# Reading a minibinder interface on a ferredoxin domain protein

The starting design is a helical minibinder of 74 residues, modelled against helices of its target, a (2Fe-2S) ferredoxin domain-containing protein from Kiritimatiellota. All structures and binding effects here come from calculation, not experiment.

Target sequence: MNQQTTPYLCHIFVCTNVREKNPDNPGCGTKDSGELKSIIKQEISERGWKGKVRVSTTGCMGLCGSGPNVLLHPQGIHYAGVTRSSLGTILETVSELIAASNS

Starting design: SEEEELLKNPELLKKAIRKRFKRFGLEEEAEKAVKKVEEGSIEEGLEEALRIAKKHGFASLRDFARALLKAARQ

In silico complex, binder last:
């Protein structure tokens, strides 16, 4: 087994976990979580960020009560209650990370 | 320039605003800017679109006009 650093400047994780049988703790995943991931992926491509930035779905990360959740790594940033209209702010943060890496 | 292309073509500008804003769930906000374009205030319409996009974090793109044209051409 070899140890390596992860290859992306920023890896964006979208939680899609759904807990249908636990009404006291509904899952992170909603109808909107898949759409959120798809929009982010399209923005990464259109902004020319492939190779530096990636978006992936994830299962439960223990944050489902705060959902929908988006996480940025290795930055360690957590966005809770994400909607389509808040994605611009997240993408602006990623753009600033890219700009800082080029200086 | 991309801005000049949009300002010369009001129908293209309206389509671009609607399509770009729809991605971010801002269809009702987009219509505010589109209304200014329809009233013949094309530059004010583009400025209103930029104001709304800045408020929601997607006007910090290096080239807002290019993003609009790309959306309209998809």
């Amino acid at each position: 087994m070899n140890q390596q650093t992860t290859p992306y400047l920023c890896h964006i994780f979208v939680c899609t976990n759904v807990r249908e049988k636990n009404p006291d703790n509904p899952g992170c995943g909603t109808k909107d979580s898949g759409e959120l991931k798809s929009i982010i992926k399209q923005e990464i491509s259109e902004r020319g960020w492939k190779g530096k930035v990636r978006v992936s779905t994830t299962g439960c990360m223990g944050l489902c009560g705060s959902g929908p959740n988006v996480l940025l790594h290795p930055q360690g940033i957590h966005y809770a209650g994400v909607t389509r209209s808040s994605l611009g702010t997240i993408l602006e943060t990623v753009s600033e990370l890219i700009a800082a890496s080029n200086s | 320039s991309e801005e000049e292309e949009l300002l010369k073509n009001p129908e293209l500008l309206k389509k671009a605003i609607r399509k770009r804003f729809k991605r971010f769930g801002l269809e009702e906000e987009a219509e505010k800017a589109v209304k200014k374009v329809e009233e013949g205030s094309i530059e004010e319409g583009l400025e209103e679109a930029l104001r709304i996009a800045k408020k929601h974090g997607f006007a910090s793109l290096r080239d807002f006009a290019r993003a609009l044209l790309k959306a309209a051409r998809q």

From binder helix 2, Arg20 and Arg23 form salt bridges with target glutamates, Lys22 hydrogen-bonds through its backbone to target Arg84, and Phe24 rests against target Glu43, Leu87 and Leu91. In binder helix 5, Ser60 hydrogen-bonds to target Glu92, Leu61 lies against target Arg47, and Lys70 bonds to the backbone of target Glu46. The binder's last residue, Gln74, hydrogen-bonds to target Gln42 and Glu46.

Every mutation is in the binder, and each mutant is compared with the parent, the best design so far.

## 1. Phe24Tyr

What happens when Phe24, in helix 2, gains a hydroxyl group?

Result: A large predicted loss. Phe24 lies against target Glu43, Leu87 and Leu91 and shares a backbone hydrogen bond with Ser85, whereas the mutant cannot be placed reliably. A polar hydroxyl may be costly beside the leucines.

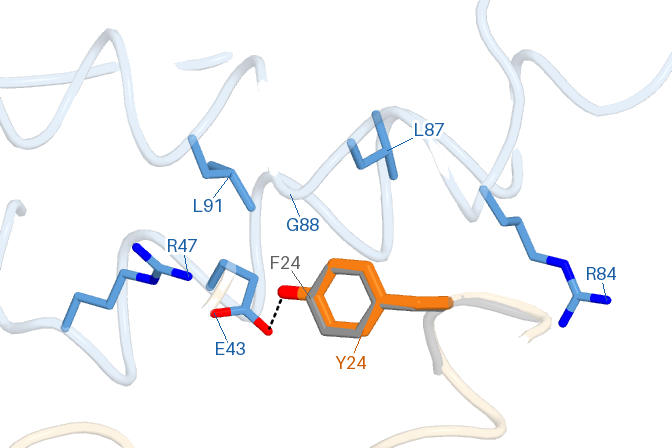
Phe24Tyr, with the old side chain gray, the new one orange, and target residues including Glu43, Leu87 and Leu91 blue. Each close-up shows one of several predicted models, with close polar atoms joined by dashes; the description keeps to bonds found in a majority of the models.

## 2. Arg23Glu

How does reversing the charge at position 23 of helix 2 affect the design?

Result: Predicted binding is much weaker. Arg23 contacts target Ile39, hydrogen-bonds to Gln42 and forms salt bridges with Glu43 and Glu46. Glutamate probably repels that acidic pair, and no dependable pose emerges.

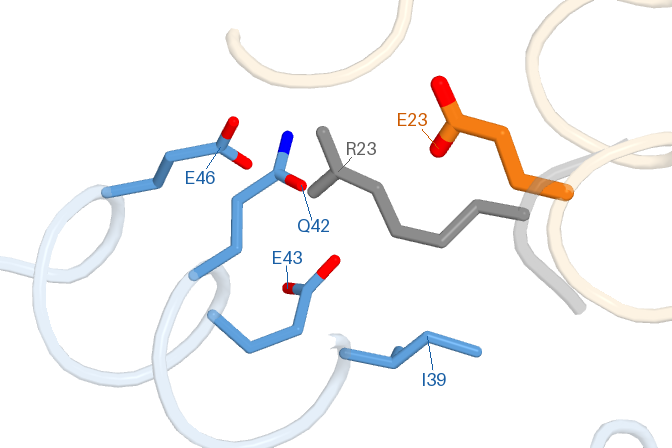
Arg23Glu beside target Ile39, Gln42, Glu43 and Glu46.

## 3. Arg23Gln

What does neutral glutamine do at the same position?

Result: It is strongly disfavored by the calculation, leaving the binder's placement uncertain. Glutamine can hydrogen-bond but cannot replace the salt bridges to target Glu43 and Glu46, which suggests that the starting pose relies on them.

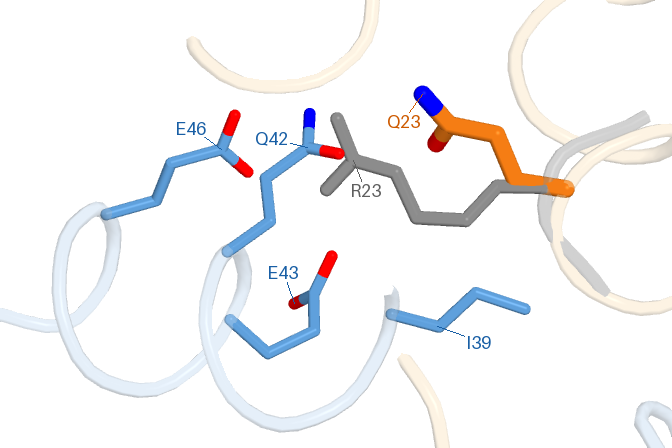
Arg23Gln with target Ile39, Gln42, Glu43 and Glu46.

## 4. Glu27Val

What follows when Glu27, in helix 3, becomes valine?

Result: The mutant is far inferior by the score and has no reliable pose. Glu27 only grazes target Arg84, so contacts explain little. Lost long-range attraction or valine's poor helix propensity could contribute.

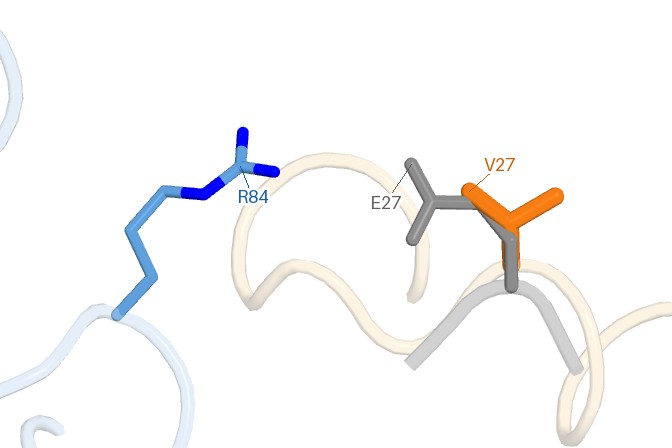
Glu27Val near target Arg84.

## 5. Phe24Lys

How does lysine compare with the aromatic ring at position 24?

Result: It is predicted to weaken binding greatly, and the complex becomes uncertain. Lysine could in principle pair with target Glu43, but, like tyrosine, it brings a polar group toward target Leu87 and Leu91, which seem to prefer a nonpolar partner.

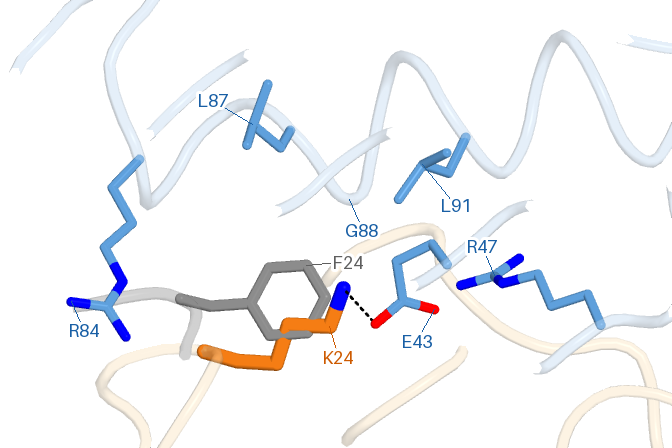
Phe24Lys among target residues including Glu43, Leu87 and Leu91.

## 6. Phe58Ser

What is the effect of shrinking loop residue Phe58 to serine?

Result: A large predicted loss, with no trustworthy placement. In the starting pose, Phe58 merely brushes target Gly88, too little contact to explain the outcome. Its hydrophobic bulk may matter in ways this pose does not show.

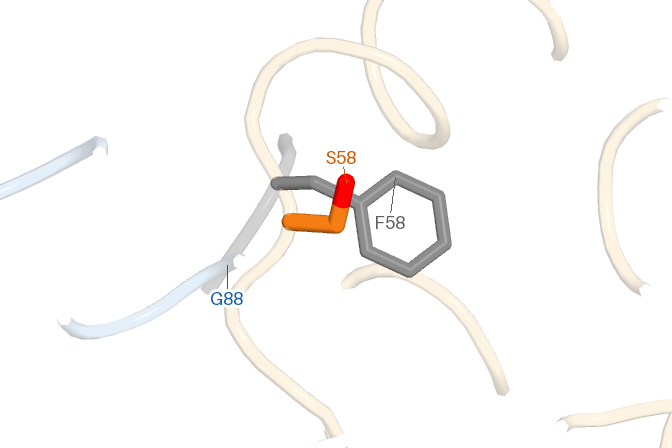
Phe58Ser near target Gly88.

## 7. Arg20Val

How does the design respond to valine in place of Arg20, in helix 2?

Result: Predicted binding is far weaker. Arg20 forms a salt bridge with target Glu43 but also lies near positively charged target Arg47. Valine offers neither attraction nor repulsion, and its pose is unresolved. The missing bridge or a less stable helix may be responsible.

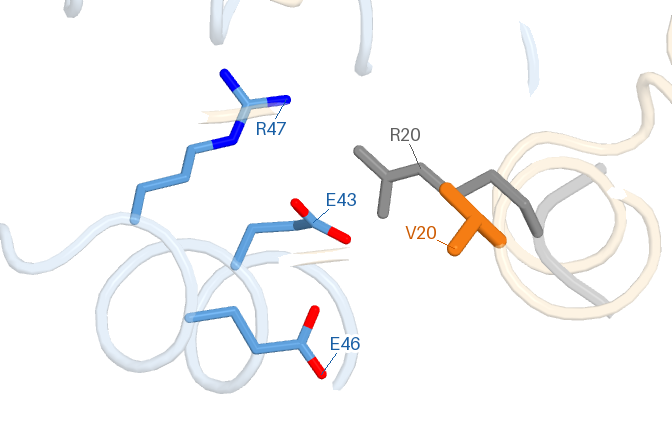
Arg20Val beside target Glu43, Glu46 and Arg47.

## 8. Glu27Ile

What does isoleucine do at position 27?

Result: The calculation strongly disfavors it and settles on no clear pose. Again, the faint contact of Glu27 with target Arg84 explains little. Isoleucine and valine are both uncharged and branched at the beta carbon, so their losses may share a cause.

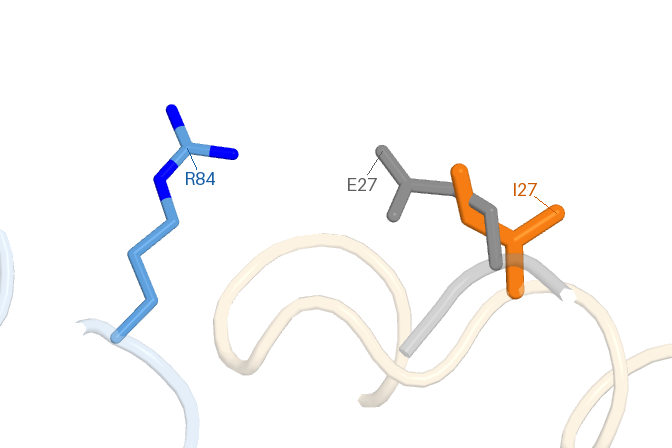
Glu27Ile near target Arg84.

## 9. Gly57Asn

What happens when loop residue Gly57 acquires an asparagine side chain?

Result: A large predicted gain, and this mutant becomes the parent. Glycine only skims target Gly88, Thr89 and Glu92. Asparagine settles against target Gly88 and Glu92, while its backbone hydrogen-bonds to target Arg47.

The whole pose shifts. Binder Arg23 leaves target Ile39, gaining a hydrogen bond to target Ser38 and, through its backbone, another to target Arg84. Binder Phe24 now meets Ile39, and binder Arg20 loses both its bridge to target Glu43 and its proximity to Arg47. The gain may reflect this rearrangement as much as the amide itself.

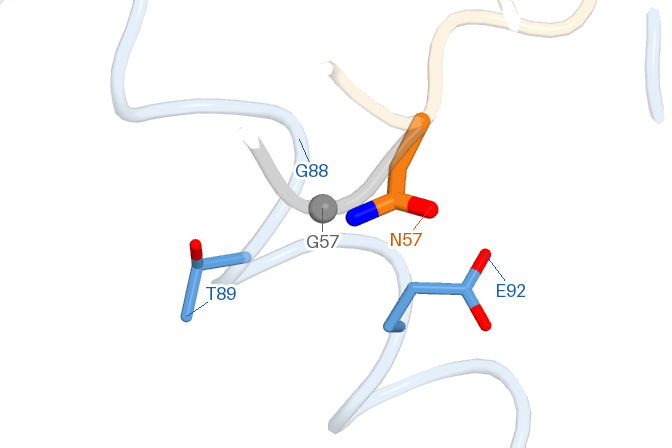
Gly57Asn with target Gly88, Thr89 and Glu92.

## 10. Asp63Asn

What comes of turning Asp63, in helix 5, into its amide?

Result: Predicted binding is stronger, and the mutation joins Gly57Asn in the parent. Aspartate presses a negative charge against target Glu46, whereas asparagine hydrogen-bonds to it, probably turning repulsion into attraction. Binder Asn57 also gains hydrogen bonds to target Arg47 and the Gly88 backbone, while binder Ala59 loses its packing against Glu46.

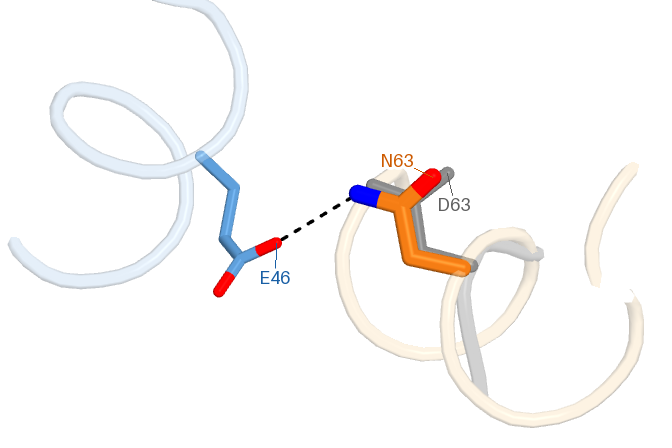
Asp63Asn beside target Glu46.

## 11. Phe58Tyr

How does this parent respond to a hydroxyl on Phe58?

Result: The mutant is far inferior by the score. Phe58 by now nestles among target Glu43, Ser85, Leu87, Gly88 and Leu91, but tyrosine yields no dependable pose. The site may lack room or a hydrogen-bond partner for the hydroxyl.

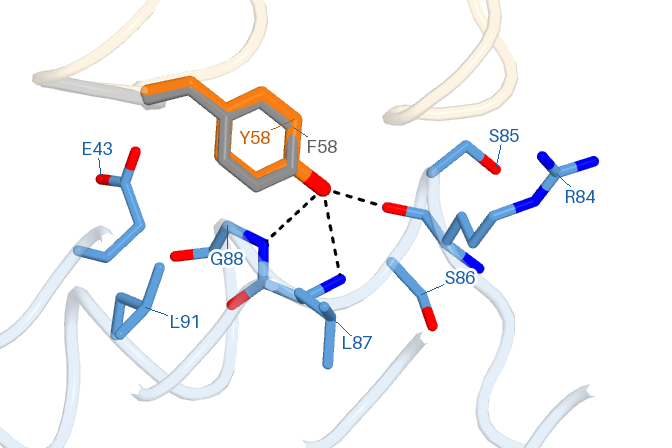
Phe58Tyr among target residues including Glu43, Ser85, Leu87, Gly88 and Leu91.

## 12. Phe58Ala

What if Phe58 is trimmed to alanine?

Result: Predicted binding is much weaker, and the binder's position becomes uncertain. A methyl group is nonpolar but presumably too small to cover target Leu87 and Leu91 as the ring does.

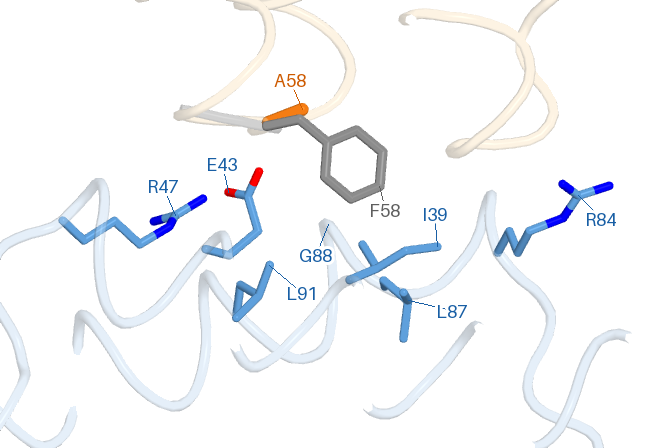
Phe58Ala with target residues including Ile39, Leu87 and Leu91.

## 13. Phe58His

How does histidine's ring compare at position 58?

Result: It brings a large predicted loss, with no reliable pose. Histidine is smaller and more polar than phenylalanine, so aromatic character alone appears insufficient beside the target's leucines.

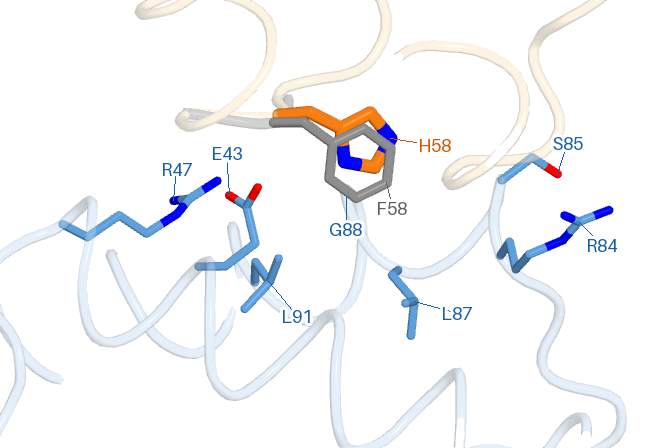
Phe58His with target residues including Glu43, Leu87 and Leu91.

## 14. Phe58Leu

What about leucine, an aliphatic side chain, at position 58?

Result: It is strongly disfavored by the calculation. The ring's close packing gives way to glancing contacts with target Glu43, Arg47, Gly88 and Leu91. Binder Arg23 regains target Ile39, but binder Leu26 leaves target Ser85, and binder Asn57 loses hydrogen bonds to target Arg47 and the Gly88 backbone. Shape seems to matter alongside hydrophobicity.

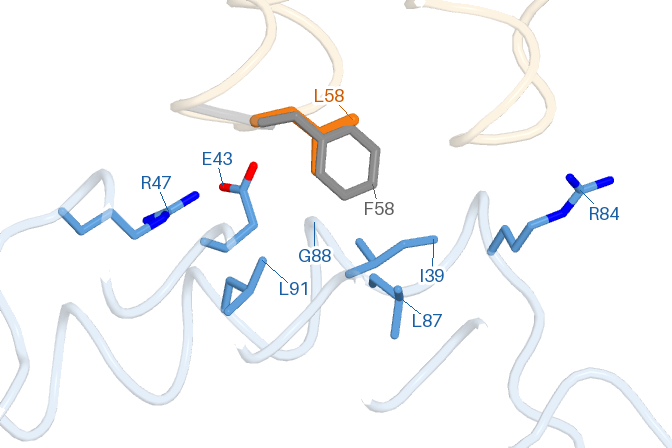
Phe58Leu near target residues including Glu43, Arg47, Gly88 and Leu91.

## 15. Phe58Gln

How does glutamine fare in place of Phe58?

Result: It is predicted to weaken binding sharply, and no clear pose is found. A flexible, polar side chain is probably a poor substitute for a flat ring against target Leu87, Gly88 and Leu91.

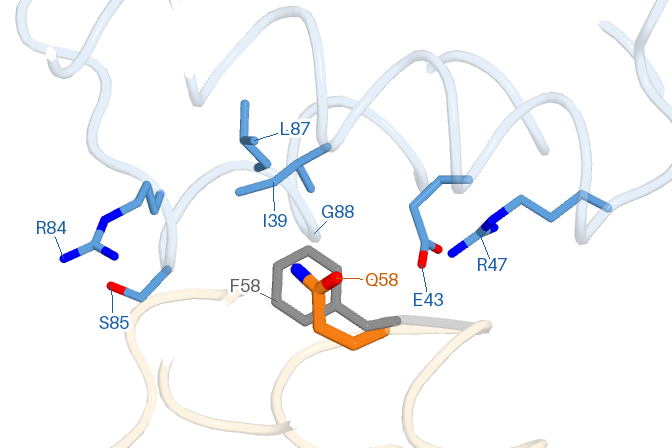
Phe58Gln laid onto the parent's pose, with target residues including Glu43, Ser85, Leu87 and Gly88.

## 16. Arg23Ser

What does serine at position 23 do in the current parent?

Result: Predicted binding is about the same, and the parent stays. Arg23 hydrogen-bonds to target Ser38, Gln42 and Arg84, while serine only grazes Ile39 and Arg84. Binder Phe58 and Ala59 gain packing against target Ile39 and Glu46 respectively, perhaps offsetting hydrogen bonds lost here and at binder Asn57. Arg23 no longer makes its original salt bridges, which may explain why it can now be replaced.

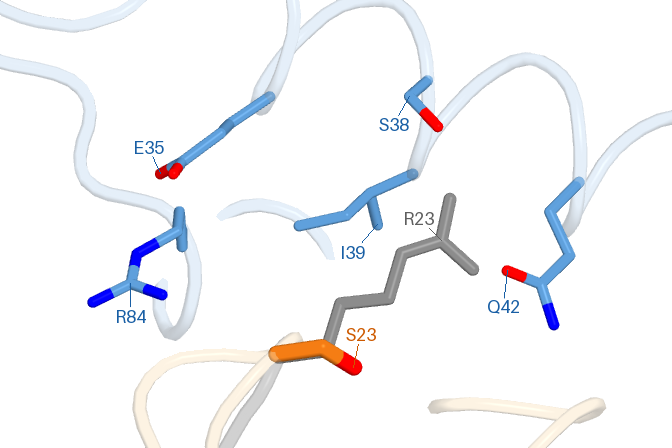
Arg23Ser near target Glu35, Ser38, Ile39, Gln42 and Arg84.

## 17. Arg62Leu

What happens when Arg62, in helix 5, becomes leucine?

Result: The two are about level by the score, so Arg62 remains. The mutation removes a positive charge near target Arg47, but leucine finds no lasting contact, and binder Asn57 loses its hydrogen bond to target Glu92. These effects may cancel.

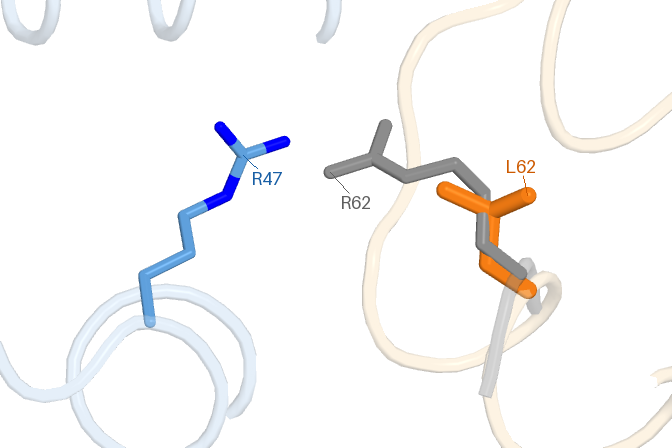
Arg62Leu near target Arg47.

## 18. His56Phe

What is the effect of replacing His56, in helix 4, with phenylalanine?

Result: The mutation is favored by the calculation and enters the parent. Both side chains only brush target Ser85 and Gly88, so the contacts do not explain the gain. Phenylalanine might steady the adjoining binder loop.

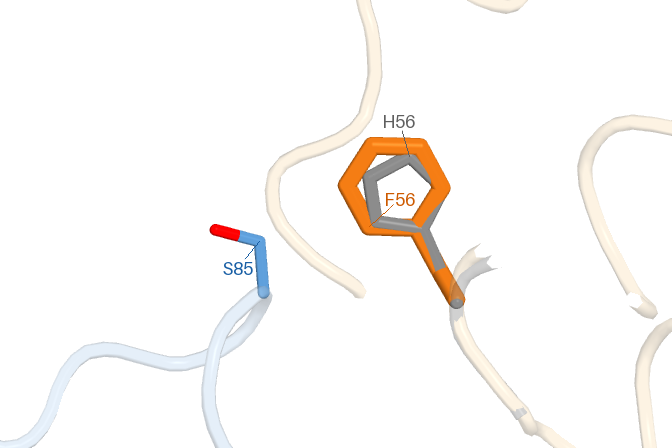
His56Phe near target Ser85.

## 19. Arg23His

How does histidine fare at position 23?

Result: Predicted binding is essentially unchanged, and Arg23 is kept. Histidine retains the backbone hydrogen bond to target Arg84 and trades the bonds to target Ser38 and Gln42 for packing against Ile39. As with serine, binder Phe58 and Ala59 pick up contacts with target Ile39 and Glu46, possibly in compensation.

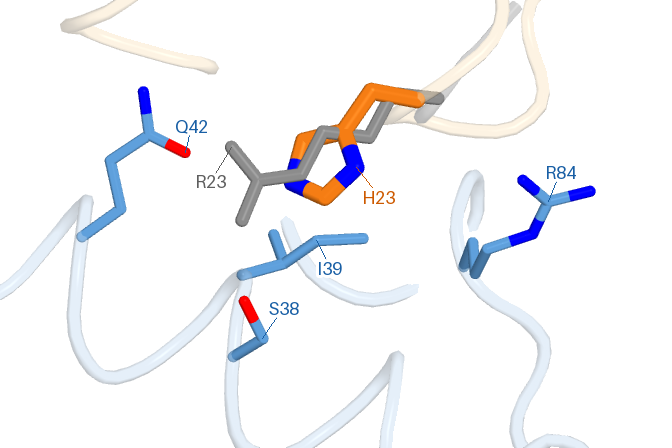
Arg23His with target Ser38, Ile39, Gln42 and Arg84.

## What this target wants from a binder

The best design is His56Phe/Gly57Asn/Asp63Asn. Its predicted binding is far stronger than that of the starting design, and its interface is modelled with confidence.

Final design: SEEEELLKNPELLKKAIRKRFKRFGLEEEAEKAVKKVEEGSIEEGLEEALRIAKKFNFASLRNFARALLKAARQ

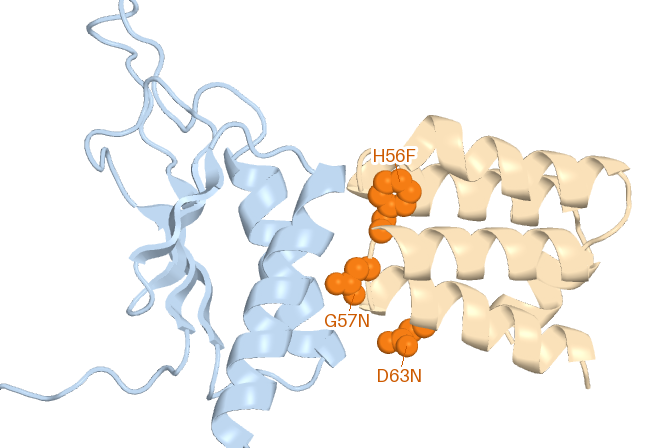
The final complex, with the target pale blue, the binder pale orange and the side chains of His56Phe/Gly57Asn/Asp63Asn as orange spheres.

The predictions favor phenylalanine at binder position 58, against target Leu87, Gly88 and Leu91. Every alternative tried there, even leucine or tyrosine, brings a large predicted loss. Binder Phe24, which ends up against target Ile39, is preferred to tyrosine or lysine in the starting design.

Around these rings, the calculation favors neutral hydrogen-bonding groups: binder Asn57 for target Arg47, Gly88 and Glu92, and binder Asn63 rather than an acid beside target Glu46. Backbone hydrogen bonds add support, from binder residues 22 to 24 to target Arg84 and Ser85, and from binder Ala59 and Ser60 to target Glu43. Phenylalanine is preferred to histidine at binder position 56, for reasons the contacts leave open.

The value of a charge appears to depend on the pose. In the starting arrangement, the predictions disfavor every tested replacement of binder Arg20, Arg23 or Glu27. After the shift, position 23 accepts serine or histidine, and position 62 accepts leucine, with little change in predicted binding.